Interviewer: The target is a glycosyltransferase from Bacteroidota, possibly a single domain of it: MVDEALIIFIKNPVKGLVKTRLAKDIGEEQALAVYHKLLHHTREVALQVHAARYLFYADDSNYNDEWLASYFTKYCQQGDNLGSKMHHAFETVFGAGHSKAIIIGADCPSVTASHLNDACRQLDDYDVVIGPATDGGYYLLGMSALYPALFEQKSWSKPVLLEETKATCGNLGLSYYLLPTLTDIDDKDDLEREKPGWLR

The starting binder is a nanobody: QVQLQESGGGLVQAGGSLRLSCAASGSTSSIYRMGWYRQAPGKEREFVAGINRRGITWYADSVKGRFTISRDNDTVYLQMNSLKPEDTAVYYCAAGVVRSPYGLTPFDYWGQGTQVTVSS

The two are predicted to dock like this:
Amino acid sequence: MVDEALIIFIKNPVKGLVKTRLAKDIGEEQALAVYHKLLHHTREVALQVHAARYLFYADDSNYNDEWLASYFTKYCQQGDNLGSKMHHAFETVFGAGHSKAIIIGADCPSVTASHLNDACRQLDDYDVVIGPATDGGYYLLGMSALYPALFEQKSWSKPVLLEETKATCGNLGLSYYLLPTLTDIDDKDDLEREKPGWLR
Amino acid sequence: QVQLQESGGGLVQAGGSLRLSCAASGSTSSIYRMGWYRQAPGKEREFVAGINRRGITWYADSVKGRFTISRDNDTVYLQMNSLKPEDTAVYYCAAGVVRSPYGLTPFDYWGQGTQVTVSS
Repeated sequence: MVDEALIIFIKNPVKGLVKTRLAKDIGEEQALAVYHKLLHHTREVALQVHAARYLFYADDSNYNDEWLASYFTKYCQQGDNLGSKMHHAFETVFGAGHSKAIIIGADCPSVTASHLNDACRQLDDYDVVIGPATDGGYYLLGMSALYPALFEQKSWSKPVLLEETKATCGNLGLSYYLLPTLTDIDDKDDLEREKPGWLR
Repeated sequence: QVQLQESGGGLVQAGGSLRLSCAASGSTSSIYRMGWYRQAPGKEREFVAGINRRGITWYADSVKGRFTISRDNDTVYLQMNSLKPEDTAVYYCAAGVVRSPYGLTPFDYWGQGTQVTVSS
């Protein structure tokens, strides 16, 4: 068993149910197309990471999609909010015997395997690794042991999330390492600012 | 089993310096990190600084730039410069030997504390 676990949170790509804020600006069909491209990018990056890969669906798991079960262990997200869902996912992979775990979503077109592999390396030396997002949250969180306080009383999807997470680390005496800041795609402005040709 | 003994506390005027030491004994080969916490009267114990076996250091925001943690084998030091009355507290050495999947802190063993008093 490899020491590293990569947790990936996704939704099934269903028109009208994904990228709904983006869809208000560019329509549901084009928002779905963007989401498909983000899923493809995330899947290709994940396949280049030397880790056990765990895919958690926000809805029902799907064994007939492009996330081949030979490469991805599949679960449904469990919990009442994003924090409890992430807590459950980390608990699952640490319970399976991994000594290091990182989590990503499927919203960051500029994340690379180098970022993910670096995150795993830094967990040899740091308790926590964080990939900051330009919106004040994070695109990646990793830890070398389960720290439930990282998932408690957080302002999910708000610009203060990164600072709250750093404060939790400070209060607990946890060391943390910051990866380069990247942008998640949530609305039309994010899409225009990011401008990777393949995403459009 | 790990025992921790702090020393170097005392009374100092604001702006002054102190150096705390913490000697670890017992099963010290299992220690992967050491650190300092402090507790002022009527307040919760708070993290100050940490160091691991690879020499990585980290600090609470309130002391960053003024305090320096260092290690020599099983002894950890806290150099405290530019001391303020707000730094008055009992300072506790701590050591982590286990990564607990259910722990709330990364430290398992604690010293008995040394008093630091900063007069204005």

Numbering runs sequentially along each chain, not by an antibody scheme. Where do the two meet?

Designer: Every structure and binding outcome here is a computational prediction, not an assay result. The binder's Arg33, in CDR1, forms a salt bridge with the target's Asp127. From CDR2, Asn52, Arg54 and Ile56 gather around target Asp125 and Tyr126. The target stretch from Leu172 to Ser175 meets framework Tyr37 and Phe47, CDR2's Trp58 and CDR3's Pro106.

Interviewer: With the swap R99Y in CDR3, would the binder hold the target more firmly?

Designer: No, less firmly, the prediction says. Arg99 hydrogen-bonds to the target's Ser144, and with tyrosine no reliable binding position emerges. A rigid ring probably cannot match arginine's flexible reach. The starting design remains the baseline.

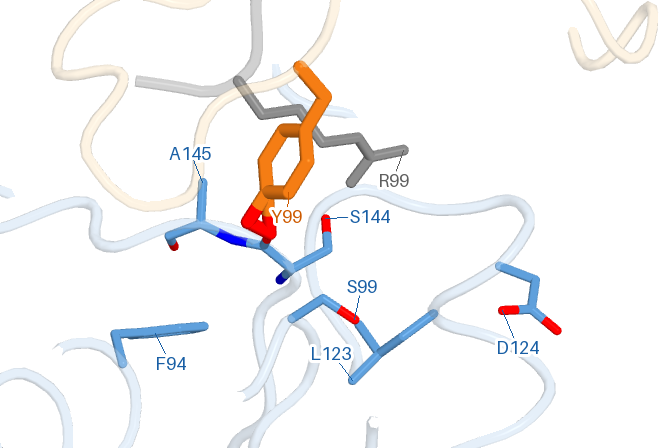
R99Y near target Ser144 and Ala145, with the old side chain gray, the new one orange and target residues blue. Throughout, dashed lines are the polar contacts of just the one model drawn; a bond that most other predictions lack is treated as absent in the text.

Interviewer: Is P101G, also in CDR3, bad news for binding?

Designer: Yes, very bad news in the model. Pro101 only grazes the target's Leu146, yet the glycine design has no convincing placement. So light a contact hardly explains that; glycine may leave the loop too floppy.

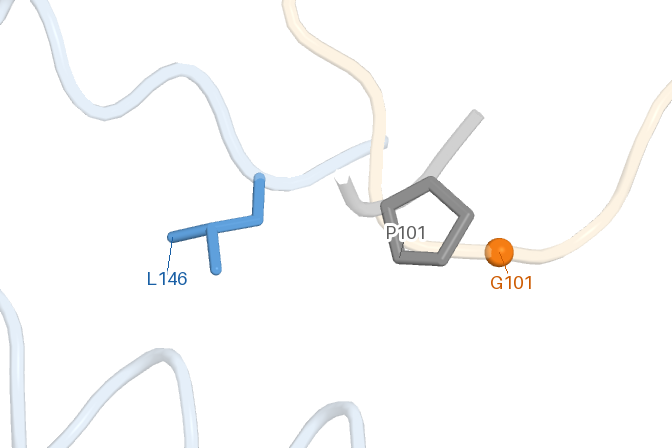
P101G beside target Leu146, with the variant laid onto the earlier design's pose.

Interviewer: Will the target be bound less tightly after I56L in CDR2?

Designer: No, more tightly, as predicted. Both side chains rest against target Asp125 and Tyr126, so the contacts don't explain the gain, though leucine's branching may fit better. Leu56 joins the baseline.

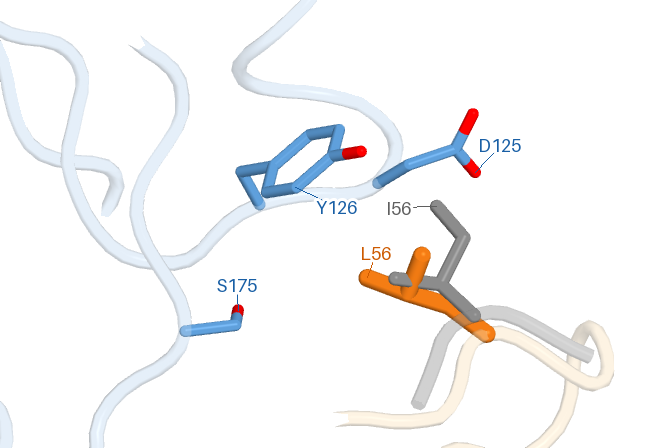
I56L with target Asp125, Tyr126 and Ser175.

Interviewer: Is the binder improved by Y32W in CDR1?

Designer: It appears so in the model. Tyr32 has no steady contact, whereas tryptophan brushes the target's Asp124, Asp125 and Asp127. The larger ring may cover the edge of this acidic patch. Trp32 is carried forward.

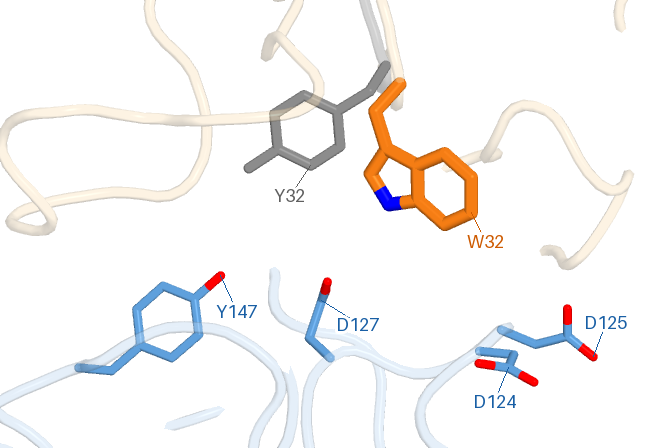
Y32W near target Asp124, Asp125 and Asp127.

Interviewer: Would R54L in CDR2 give a firmer hold?

Designer: No, a far weaker one is predicted. Arg54 lies against target Asp124 and Asp125, hydrogen-bonding to the former's backbone and forming a salt bridge with the latter. Leucine's side chain can make neither bond, which likely explains why this design finds no dependable pose.

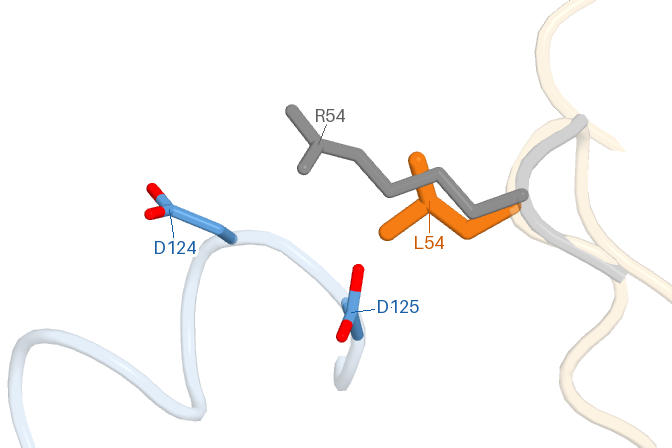
R54L beside target Asp124 and Asp125, with the variant laid onto the earlier design's pose.

Interviewer: Does F107W in CDR3 spell trouble for binding?

Designer: No, the prediction is good news. Phe107 sits against the target's Gly173. Tryptophan keeps that contact and adds a hydrogen bond to the backbone of target Leu172, presumably through its ring NH, which phenylalanine lacks. Trp107 enters the baseline.

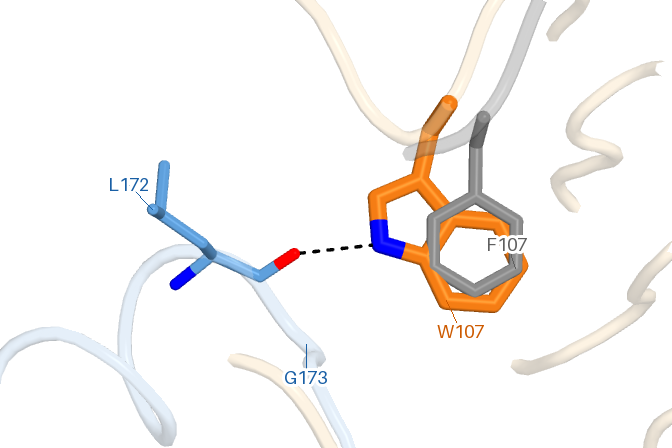
F107W with target Leu172 and Gly173.

Interviewer: Does L56M loosen the grip?

Designer: Yes, predicted binding is less tight. In this baseline Leu56 leans on the target's Tyr126, while methionine touches Asp125 too. Touching more evidently isn't enough; the flexible, unbranched chain may fit less snugly. Leucine stays.

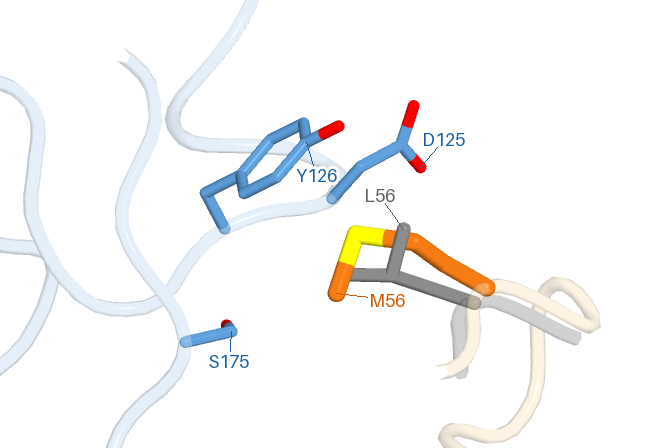
L56M with target Asp125, Tyr126 and Ser175.

Interviewer: Is the binder improved by R54Y/L56P/L104M/P106L, spanning CDR2 and CDR3?

Designer: It appears not; predicted binding worsens sharply, with no credible pose. In the baseline, Arg54 bonds to target Asp124 and Asp125, Leu56 meets Tyr126, and Pro106 nestles against Tyr147, Leu172 and Leu174, while Leu104 has no stable contact. Losing the salt bridge is a plausible cause, but no single swap can be blamed.

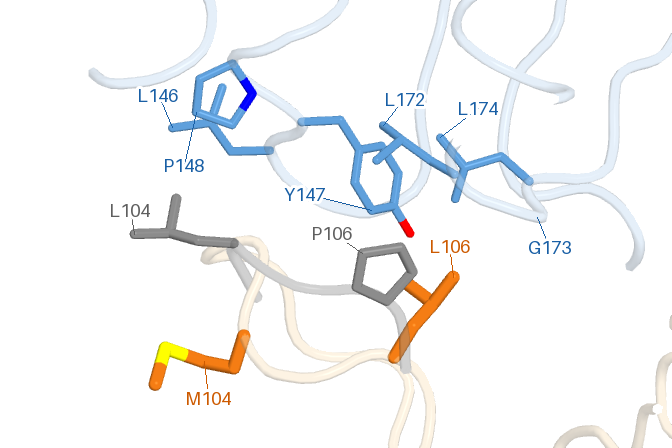
P106L and L104M near target Tyr147, Pro148, Leu172 and Leu174.

Interviewer: Would the binder hold on more firmly with P101T?

Designer: No, about as firmly as before, by prediction. Pro101 now lies against the target's Phe94 and shares a backbone hydrogen bond with its Leu146. Threonine keeps the Phe94 contact but loses the bond. Proline thus seems dispensable, perhaps provided a side chain still meets Phe94, which glycine cannot offer. The baseline is unchanged.

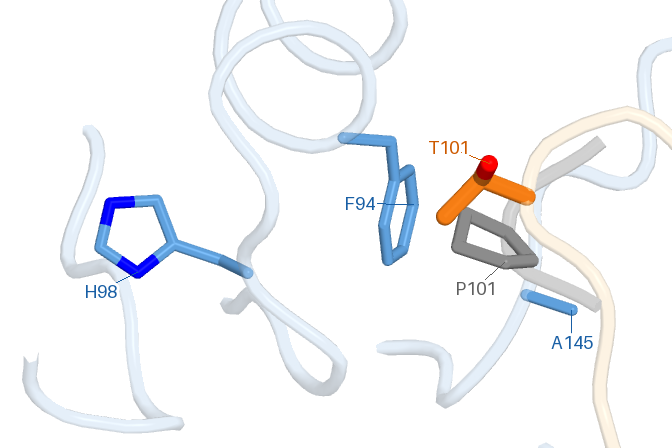
P101T with target Phe94, His98 and Ala145.

Interviewer: Is S100L/P101Q/G103A/L104P, all in CDR3, bad news?

Designer: No, it's predicted to be good news. Ser100 skims the target's Ala145, whereas leucine skims its Phe94 and His98. Gln101 keeps proline's contacts and adds a hydrogen bond to the Phe94 backbone. Gly103 only brushes target Leu146 and Tyr147, but alanine bonds backbone to backbone with Leu146 and presses on Tyr147. Pro104 reaches target Pro148, where leucine had no lasting contact.

Alanine and proline may also stiffen the loop, but the credit belongs to the set, which becomes part of the baseline.

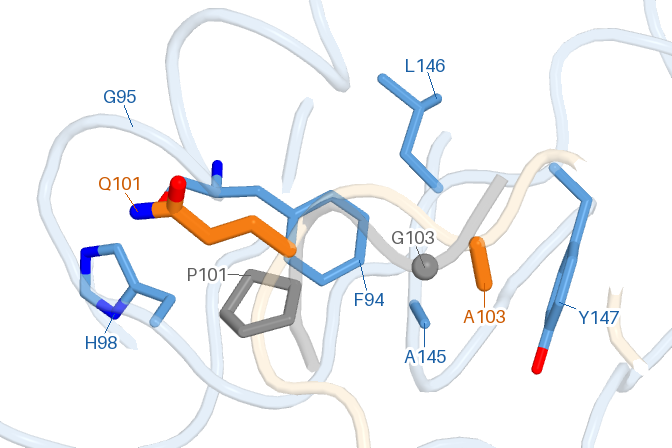
P101Q and G103A with target Phe94, Leu146 and Tyr147.

Interviewer: Will the target be bound less tightly after P106E in CDR3?

Designer: Yes, far less tightly in the model. Glutamate touches the same target residues as proline, Tyr147, Leu172 and Leu174, but puts a charge among largely hydrophobic groups. The binder also loses hydrogen bonds from Arg33 to target Tyr147 and from Ala103 to target Leu146, suggesting that the disturbance spreads. Pro106 stays.

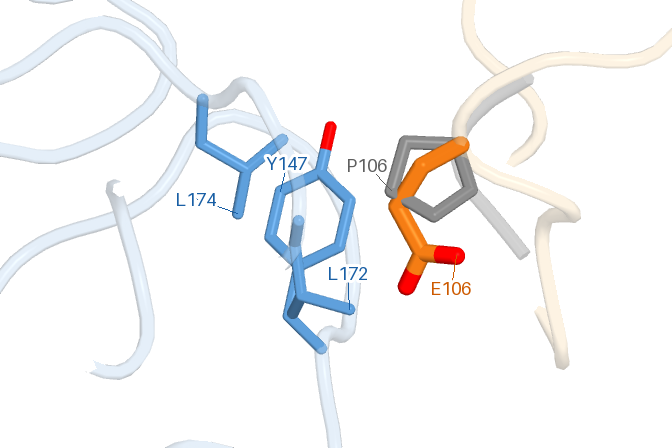
P106E among target Tyr147, Leu172 and Leu174.

Interviewer: Does the reversal W107F improve the binder?

Designer: It appears not; computed binding worsens. Phenylalanine still covers target Gly173 but gives up the bond to the Leu172 backbone. Binder Tyr37 also loses its hydrogen bond to the Gly173 backbone, and Pro106 its contact with target Tyr147. Tryptophan may help seat its neighbours, and it remains.

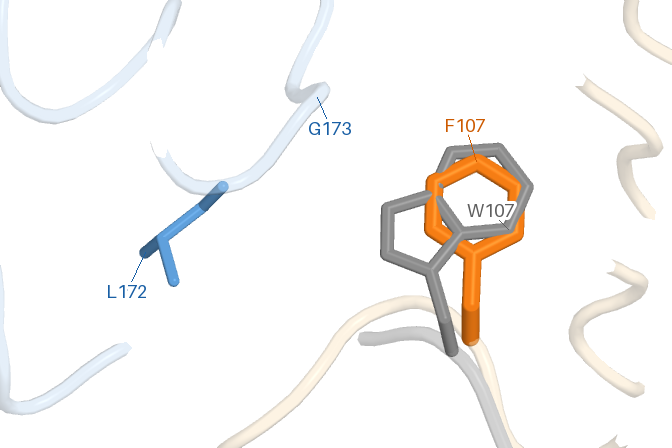
W107F with target Leu172 and Gly173.

Interviewer: Would R54Q make the hold firmer?

Designer: No, it's expected to be less firm. Glutamine only glances off target Asp124 and Asp125, without arginine's salt bridge or hydrogen bond, and binder Arg33 loses its bond to target Tyr147. The drop is milder than with leucine, though on a different baseline. Polarity seems an incomplete substitute for positive charge and reach, so Arg54 is kept.

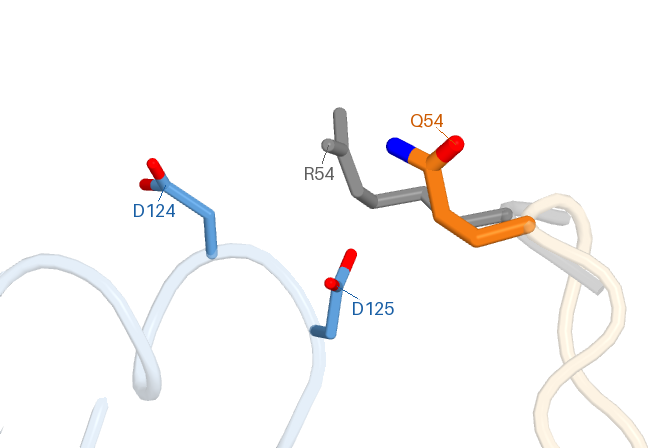
R54Q beside target Asp124 and Asp125.

Interviewer: Is L56P on its own bad news?

Designer: Yes, the predicted loss is large. Proline touches target Asp125 in place of Tyr126. Binder Trp58 gains contact with target Gly173, but Pro106 parts from target Tyr147. Proline is probably too short for Tyr126 and may distort the CDR2 backbone. Leu56 remains.

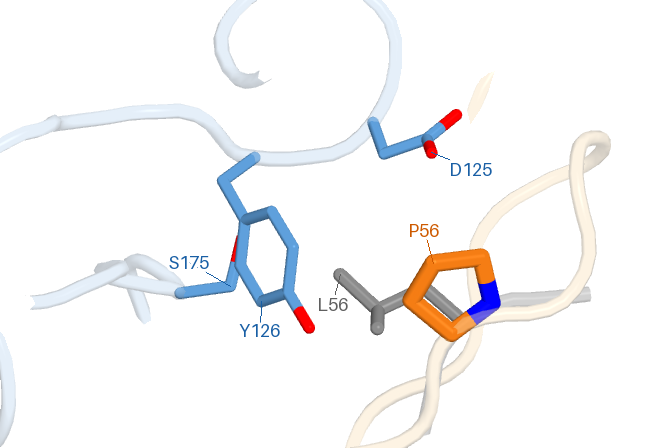
L56P with target Asp125, Tyr126 and Ser175.

Interviewer: Will binding be less tight after W58F in CDR2?

Designer: Yes, much less tight, according to the prediction. Trp58 hydrogen-bonds to the backbone of target Gly173 and lies across Leu174 and Ser175. Phenylalanine touches all of them but cannot make the bond, so aromatic contact alone seems insufficient. Trp58 stays.

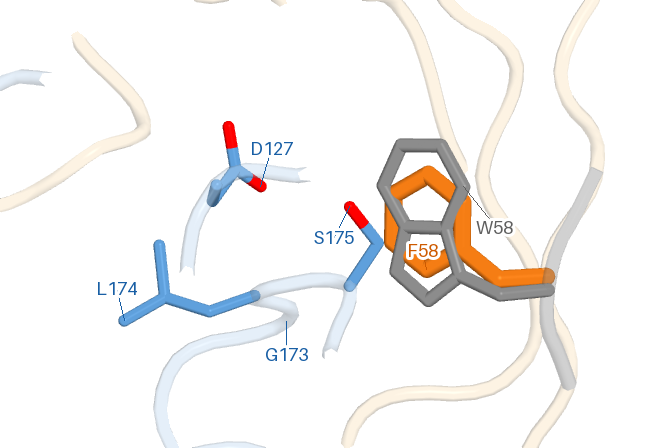
W58F with target Gly173, Leu174 and Ser175.

Interviewer: Which design comes out best overall?

Designer: The one carrying Y32W/I56L/S100L/P101Q/G103A/L104P/F107W, predicted to bind far better than the start, with a confidently modelled interface: QVQLQESGGGLVQAGGSLRLSCAASGSTSSIWRMGWYRQAPGKEREFVAGINRRGLTWYADSVKGRFTISRDNDTVYLQMNSLKPEDTAVYYCAAGVVRLQYAPTPWDYWGQGTQVTVSS

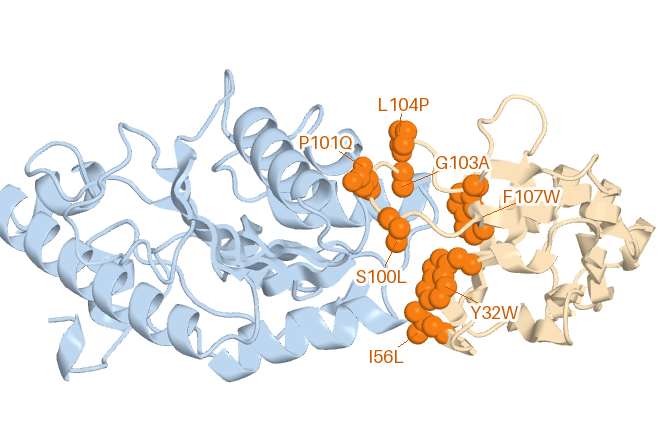
The whole final complex, with the target pale blue, the binder pale orange and side chains that differ from the start as orange spheres.

Interviewer: What does this target want from a binder?

Designer: At its acidic patch, the predictions favor positive charge: binder Arg54 against target Asp125 and Arg33 against Asp127, with Trp32 alongside. At the target's Leu172 and Gly173, they favor aromatic side chains that can hydrogen-bond to backbone, namely Trp58, Trp107 and Tyr37. Target Tyr126 is best met by leucine at binder position 56, and the hydrophobic patch of Tyr147, Leu172 and Leu174 by the binder's Pro106. In CDR3, they also favor keeping Arg99 and taking Leu100, Gln101, Ala103 and Pro104 together, along target Phe94 and Leu146 to Pro148.

In the binder, they argue against uncharged replacements at 54, phenylalanine at 58 or 107, methionine or proline at 56, tyrosine at 99, glycine at 101 and glutamate at 106.